Researcher: The target is the anti-sigma factor antagonist from Streptomyces.

Target sequence: MTADEELDTSRPAPSVLAPAGELDMDSIGPLTAEIETALARHNSVVLDASNISFGDSMFLRLVLSTHNQGDLRIAAPSPAVTRLFRVVGADTVLRIYPTLNDALAA

Starting nanobody: EVQLVESGGGLVQPGGSLRLSCAASGFTFSNSVMSWVRQAPGKGLEWIGRIVLDILFIYNPSLKSLVTISRDNSKNTLYLQMNSLRAEDTATYYCARLDIPFYGGSLTTKEYWGQGTTVTVSS

In silico complex, binder last:
């Protein structure tokens, strides 16, 4: 993995954010700020959602708003996140990839 | 208690237009996932569309050109605008709310339904 990343410098690497745990009103602030920074730097962000154990309407709002603002890719969503997206239908518009490497190659 | 009350149904001529309303109470309307669904006489349920928060609108592709979903958060009301109505649009129209979890709960979803409003398209 490291060698592939070092060899592939043909375009800017997106910022990768990998929040963990429950994302709700009390905890969403840092992720929101990191997304704003990533969009300002690259107009893109890769969200590694493999360690997100829970997300509520605040998380869903952040994800959908980010999708409307710039290039959001979601990598390896946890079972909880996958079900949230499927239940509401967000998976019909979000760019979701089974692995972080898939999201980065997109 | 979640309550959904549809209104605006009635008799309309082919080619006409109609706007249905769904008055909602008992939950935070602006953070909701809402749907419109219809059932023609003797037929199964047909999903019309969904609004996720106030951000994402998803429509049944076969109905997308005929309908528009909107919401007015100041009135806690969901709308379904229907145009160029045909006899096959005769149905009972329901609004529904999909409950999504806040804080720490398991991802257990519940659907809440109104009693429906009947639209008849006939000369």
């Amino acid at each position: 993995m490291t060698a592939d990343e070092e060899l592939d410098t043909s375009r800017p690497a997106p910022s990768v954010l990998a929040p963990a745990g429950e994302l709700d009103m009390d905890s969403i602030g840092p992720l929101t700020a990191e997304i704003e920074t990533a969009l300002a730097r690259h107009n893109s962000v890769v969200l590694d959602a493999s360690n997100i154990s829970f997300g509520d309407s605040m998380f869903l709002r952040l994800v959908l708003s980010t999708h409307n603002q710039g290039d959001l890719r979601i990598a390896a969503p946890s079972p909880a996140v996958t079900r949230l997206f499927r239940v509401v239908g967000a998976d019909t518009v979000l760019r979701i990839y089974p692995t972080l490497n898939d999201a980065l190659a997109a | 208690e979640v309550q959904l009350v549809e209104s605006g149904g009635g008799l309309v001529q082919p080619g006409g237009s109609l706007r249905l309303s769904c008055a909602a109470s008992g939950f935070t309307f602006s953070n909701s996932v809402m749907s419109w669904v219809r059932q023609a006489p003797g037929k199964g349920l047909e999903w019309i569309g969904r609004i996720v928060l106030d951000i994402l609108f998803i429509y049944n592709p076969s109905l997308k050109s005929l309908v528009t979903i909107s919401r007015d958060n100041s009135k806690n009301t969901l709308y379904l605008q229907m145009n160029s109505l045909r006899a096959e649009d005769t149905a009972t129209y329901y609004c529904a709310r999909l409950d999504i979890p806040f804080y720490g709960g398991s991802l257990t979803t519940k659907e809440y339904w109104g009693q429906g409003t009947t639209v008849t398209v006939s000369s």

Modeller: All structures and binding effects discussed here come from computational prediction, not laboratory measurement.

Researcher: What does Arg50→Phe + Leu98→Met + Gly104→Tyr do to the nanobody?

Modeller: It is predicted to diminish binding greatly. Originally, Arg50 hydrogen-bonds to the backbone of target Val87, Leu98 rests against that valine, and Gly104 has no lasting contact. The mutant cannot be placed reliably, so no single mutation can be blamed.

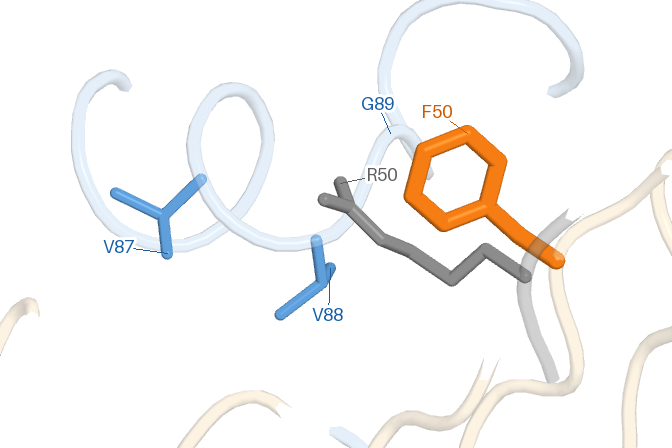
Arg50→Phe near target Val87 and Val88, with the old side chain gray, the new one orange and target residues blue. Here and below, any dashes link polar atoms that lie close in one sampled model; the text counts only contacts that most of the models share.

Researcher: What about Leu56→Met + Leu107→Asp?

Modeller: Predicted binding is essentially unchanged, so the start remains the running best. Met56 keeps leucine's contacts with target Leu64 and Val93, trading Ala90 for His67. Asp107 loses the contact with target Arg83, though new hydrogen bonds elsewhere may compensate.

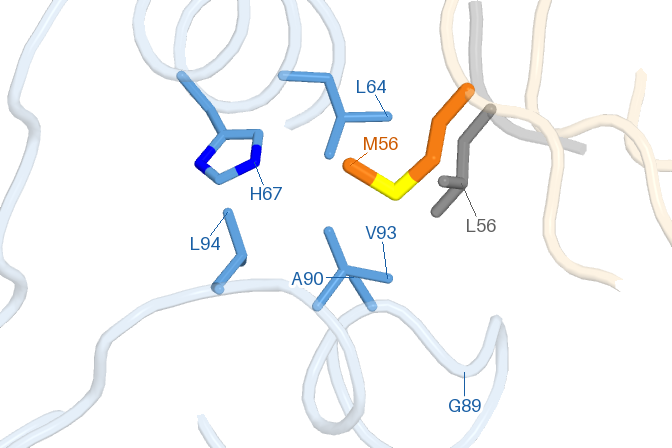
Leu56→Met among target Leu64, His67, Ala90 and Val93.

Researcher: And Ile100→Phe + Pro101→Ile, in CDR3?

Modeller: This pair is predicted to boost binding and becomes the running best. Ile100 meets only target Ser57, whereas the larger phenylalanine also reaches Asp56, Leu60 and Leu84. Ile101 settles against target Phe54, which proline only grazes. Together they probably bury more nonpolar surface.

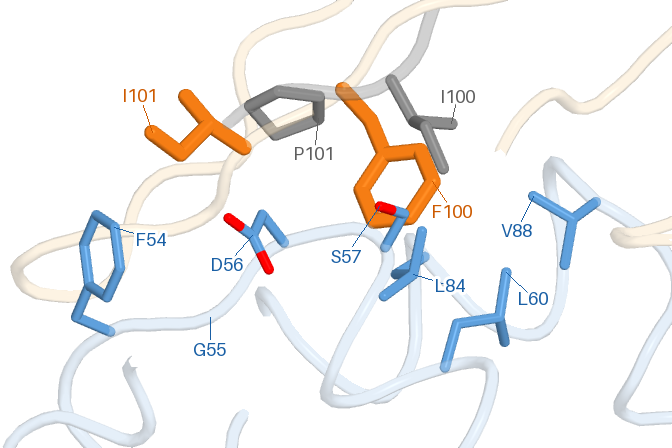
Ile100→Phe + Pro101→Ile beside target Phe54, Ser57, Leu60 and Leu84.

Researcher: How does Leu56→Pro + Ile58→Phe fare in CDR2?

Modeller: It is predicted to destabilize the complex. Proline gives up leucine's hydrophobic contacts with target Leu64 and Val93, and Phe58 leaves target Gly89 to skim Thr92. CDR1 also loses hydrogen bonds to target Arg61, suggesting a wider disturbance.

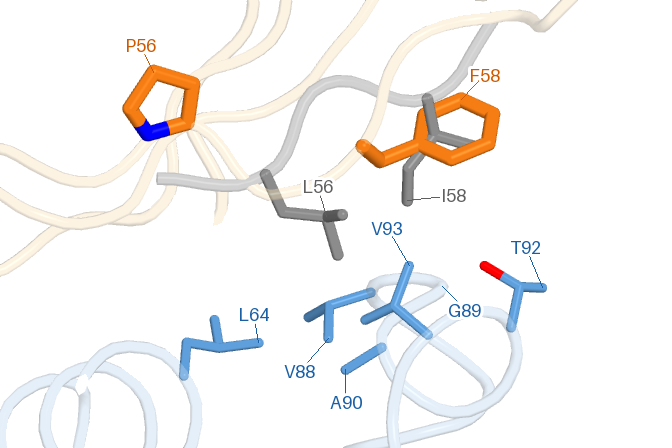
Leu56→Pro + Ile58→Phe near target Leu64, Gly89, Thr92 and Val93.

Researcher: What follows from Asn31→Asp + Phe100→Leu + Ile101→Tyr?

Modeller: The combination is predicted to stabilize the complex and is carried forward. In CDR1, Asp31 turns a hydrogen bond with target Arg61 into a salt bridge. Leu100 covers less than phenylalanine but keeps target Leu84 and adds Val88, while Tyr101 spans target Phe54 and Asp56. Their contributions cannot be separated.

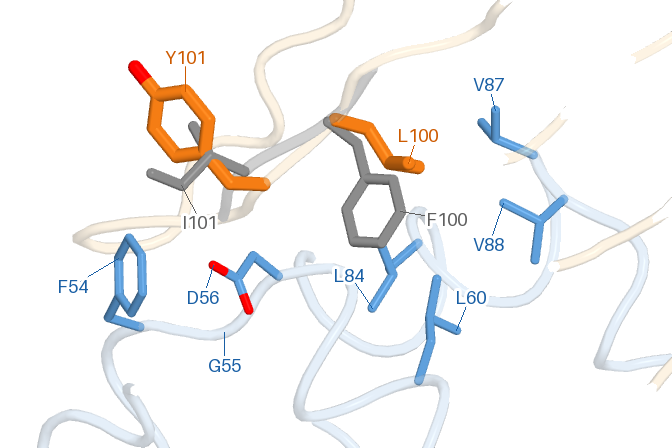
Phe100→Leu + Ile101→Tyr beside target Phe54, Asp56, Leu84 and Val88.

Researcher: And Arg50→Lys + Leu100→Ile + Tyr101→Gln?

Modeller: These mutations are predicted to diminish binding. Lys50 keeps the charge but loses arginine's hydrogen bond to target Val87. Ile100 moves from target Leu84 and Val88 to Val87, and Gln101 loses the aromatic ring's contacts. The nanobody shifts, breaking Phe102's backbone hydrogen bond with target Gly55.

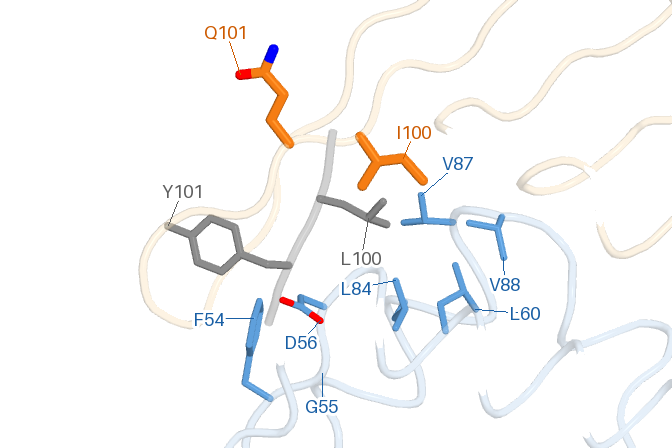
Leu100→Ile + Tyr101→Gln near target Phe54, Leu84, Val87 and Val88.

Researcher: What happens with Arg50→Met + Ile55→Trp?

Modeller: The design is predicted to destabilize the complex severely. Methionine still touches target Val88, but its side chain cannot donate the hydrogen bond to Val87. Ile55 lies against target Arg61 and Leu64, whereas tryptophan, perhaps too bulky there, sits on Ser65 and Asn68.

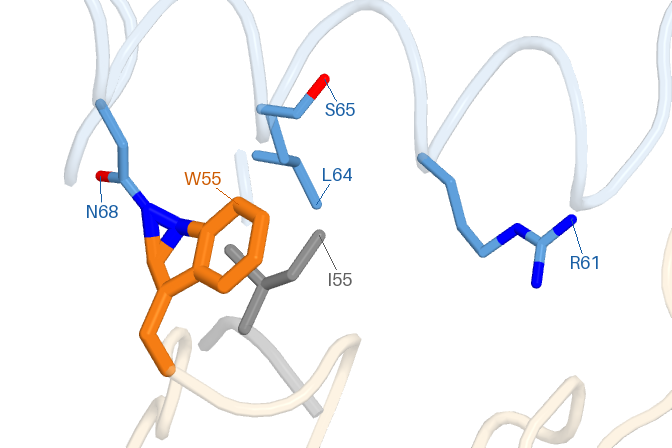
Ile55→Trp among target Arg61, Leu64, Ser65 and Asn68.

Researcher: What about Phe29→Gly + Asp31→Asn, in CDR1?

Modeller: They are predicted to boost binding, giving a new running best. Asn31 replaces the salt bridge with hydrogen bonds to target Ser57 and Arg61. Binder Ser30 gains another to that arginine, although binder Arg50 loses its contacts. Position 29 has no steady contact either way, so any help from glycine is presumably indirect, through loop shape.

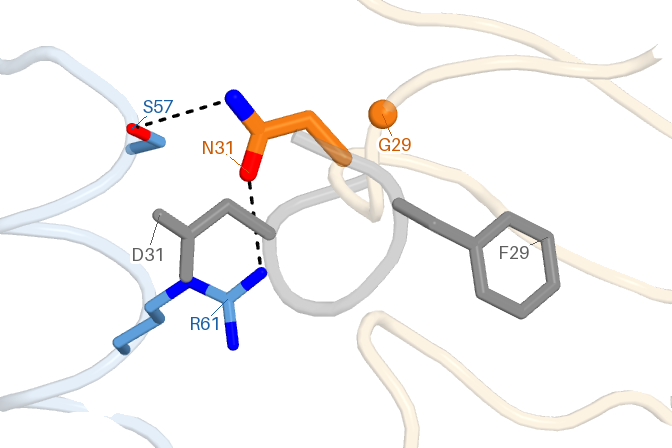
Phe29→Gly + Asp31→Asn with target Ser57 and Arg61.

Researcher: How does Val52→Thr + Phe102→Tyr + Leu107→Val compare?

Modeller: It is predicted to diminish binding. Thr52 and Tyr102 keep the old contacts and add hydrogen bonds to target Val88 and Ser57, respectively, while the shorter Val107 loses target Val87. Binder Asn31 loses its hydrogen bond to target Ser57. The new bonds may not repay the cost of stripping water from the hydroxyls.

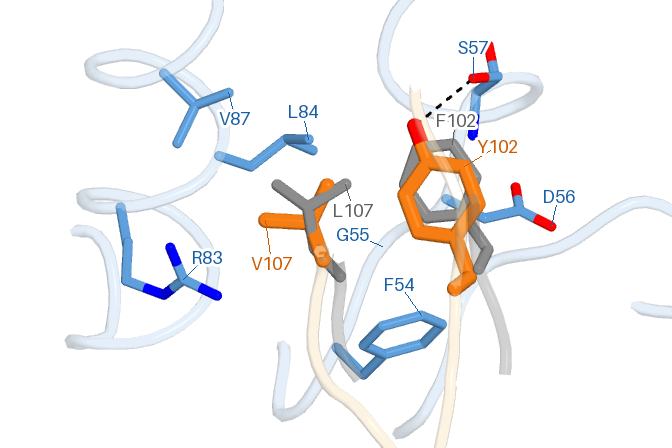
Phe102→Tyr + Leu107→Val near target Phe54, Ser57, Leu84 and Val87.

Researcher: And Ser30→Asp + Val52→Ile + Tyr101→Ile?

Modeller: Modelled stability stays about level. Asp30 retains only the backbone hydrogen bond to target Arg61, while Ile52 adds target Ala90 to Leu64 and Val88. Neither residue at binder position 101 holds a steady contact in this pose.

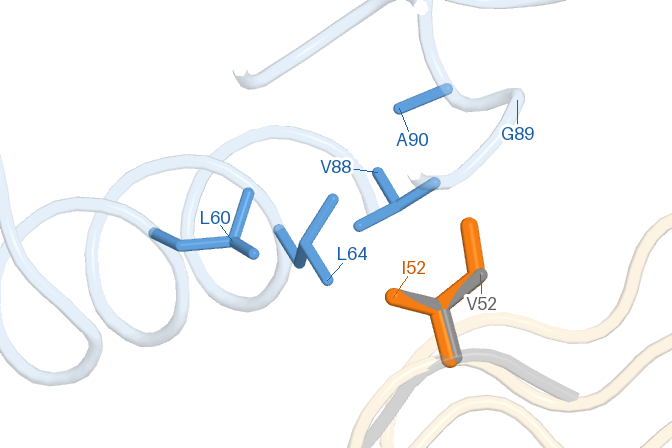
Val52→Ile beside target Leu60, Leu64, Val88 and Ala90.

Researcher: What does Val52→Ile + Ser106→Gly do?

Modeller: It leaves predicted binding much the same. Isoleucine again reaches target Ala90, so the extra carbon seems tolerated without evident benefit. Binder position 106 only brushes target Phe54 as either serine or glycine.

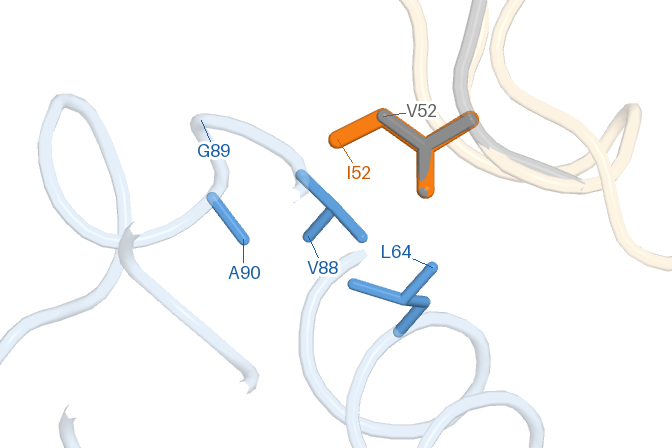
Val52→Ile among target Leu64, Val88, Gly89 and Ala90.

Researcher: And Val52→Tyr + Phe102→Tyr?

Modeller: This pair is predicted to diminish binding sharply. Tyr52 adds target Leu60, but Tyr102 loses target Ser57 and Leu84, and CDR1 loses hydrogen bonds to target Ser57 and Arg61. Since Tyr102 keeps its contacts in the Thr52 design, the bulky ring at 52 may be displacing the other loops.

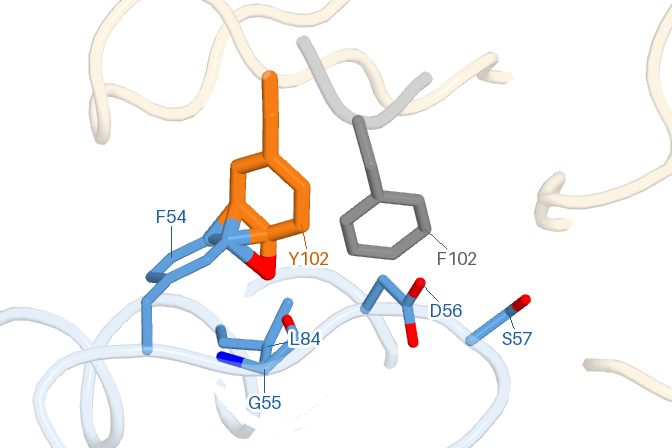
Phe102→Tyr near target Phe54, Asp56, Ser57 and Leu84.

Researcher: What about Asn31→Asp + Val52→Ile + Tyr103→Gly?

Modeller: No appreciable change in binding is predicted. Asp31 forms a salt bridge with target Arg61 and still hydrogen-bonds to Ser57, so either side chain appears to serve. Ile52 again adds target Ala90, and binder position 103 has no lasting contact before or after.

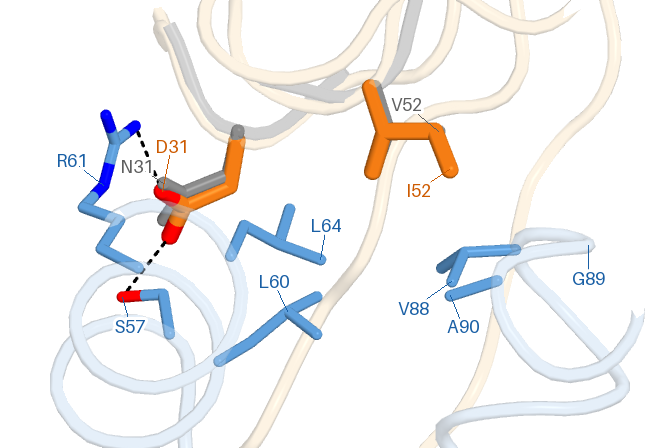
Asn31→Asp + Val52→Ile with target Ser57, Arg61, Leu64 and Ala90.

Researcher: How does Gly105→His + Ser106→Trp fare in CDR3?

Modeller: The complex is predicted to be about as stable. Both original residues graze target Phe54. His105 leans on it and hydrogen-bonds to target Glu22, while Trp106 finds no steady partner. The contacts do not explain the lack of gain.

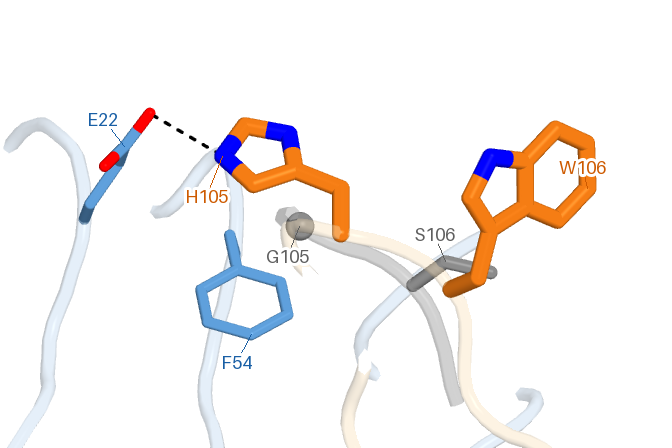
Gly105→His + Ser106→Trp near target Glu22 and Phe54.

Researcher: And Val33→Arg + Ile58→Tyr + Gly105→Lys?

Modeller: Together they are predicted to destabilize the complex. Arg33 stays on target Val88 and hydrogen-bonds to Val87's backbone. Tyr58 hydrogen-bonds to target Gly89 and Thr92 but leaves Val93, and Lys105 merely skims target Ala80. Binder Ser30 loses its bonds to target Arg61, and these losses may outweigh the additions.

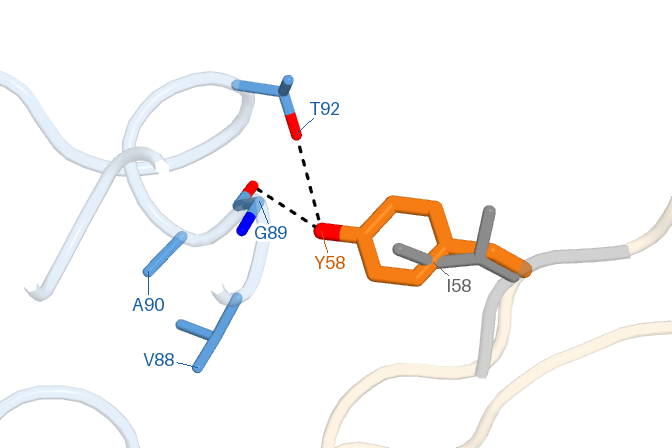
Ile58→Tyr near target Gly89 and Thr92, with the old binder superimposed on the new pose.

Researcher: What does Ser30→Asp + Ser106→Gly do?

Modeller: Predicted binding holds roughly steady, and the running best stands. Asp30 keeps the backbone hydrogen bond to target Arg61 but loses serine's side-chain bond without forming a salt bridge. Gly106, like serine, hardly meets target Phe54.

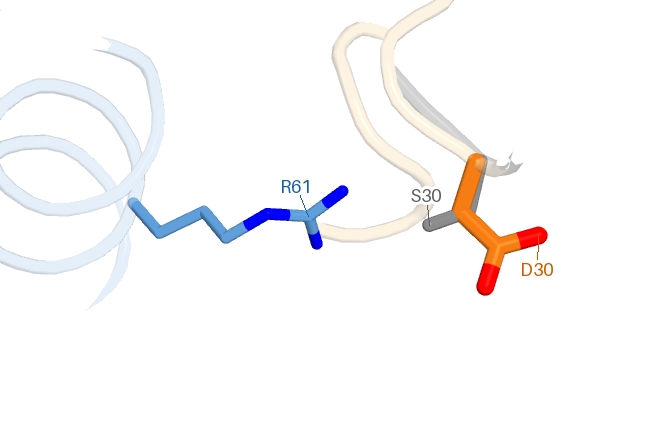
Ser30→Asp beside target Arg61.

Researcher: Which design is best overall?

Modeller: The one differing from the start by Phe29→Gly + Ile100→Leu + Pro101→Tyr, a combination predicted to boost binding greatly.

Its sequence: EVQLVESGGGLVQPGGSLRLSCAASGFTGSNSVMSWVRQAPGKGLEWIGRIVLDILFIYNPSLKSLVTISRDNSKNTLYLQMNSLRAEDTATYYCARLDLYFYGGSLTTKEYWGQGTTVTVSS

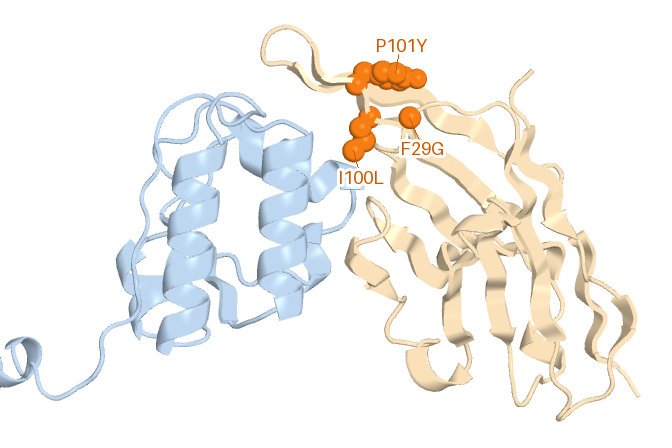
The whole final complex, target pale blue and binder pale orange, with side chains that differ from the start as orange spheres.

Researcher: What does this target want from a binder?

Modeller: The predictions favor hydrophobic side chains of moderate size against its helices. Binder Val33, Val52, Leu53, Ile55, Leu56, Ile58 and Leu100 cover the surface around target Leu60, Leu64, Val88 and Val93. The binder's aromatic Phe102 spans target Phe54 and Leu84, and its Leu107 meets target Leu84 and Val87. Target Ser57 and Arg61 suit small polar partners, such as Ser30 with Asn31 or Asp31.

Designs with threonine or tyrosine at binder position 52, tryptophan at 55, proline at 56, aromatics at 58, tyrosine at 102 or a replacement for Arg50 all fare worse, though always alongside other mutations. Overall, the predictions favor preserving the hydrophobic fit and the CDR1 hydrogen bonds over adding polar contacts at their expense.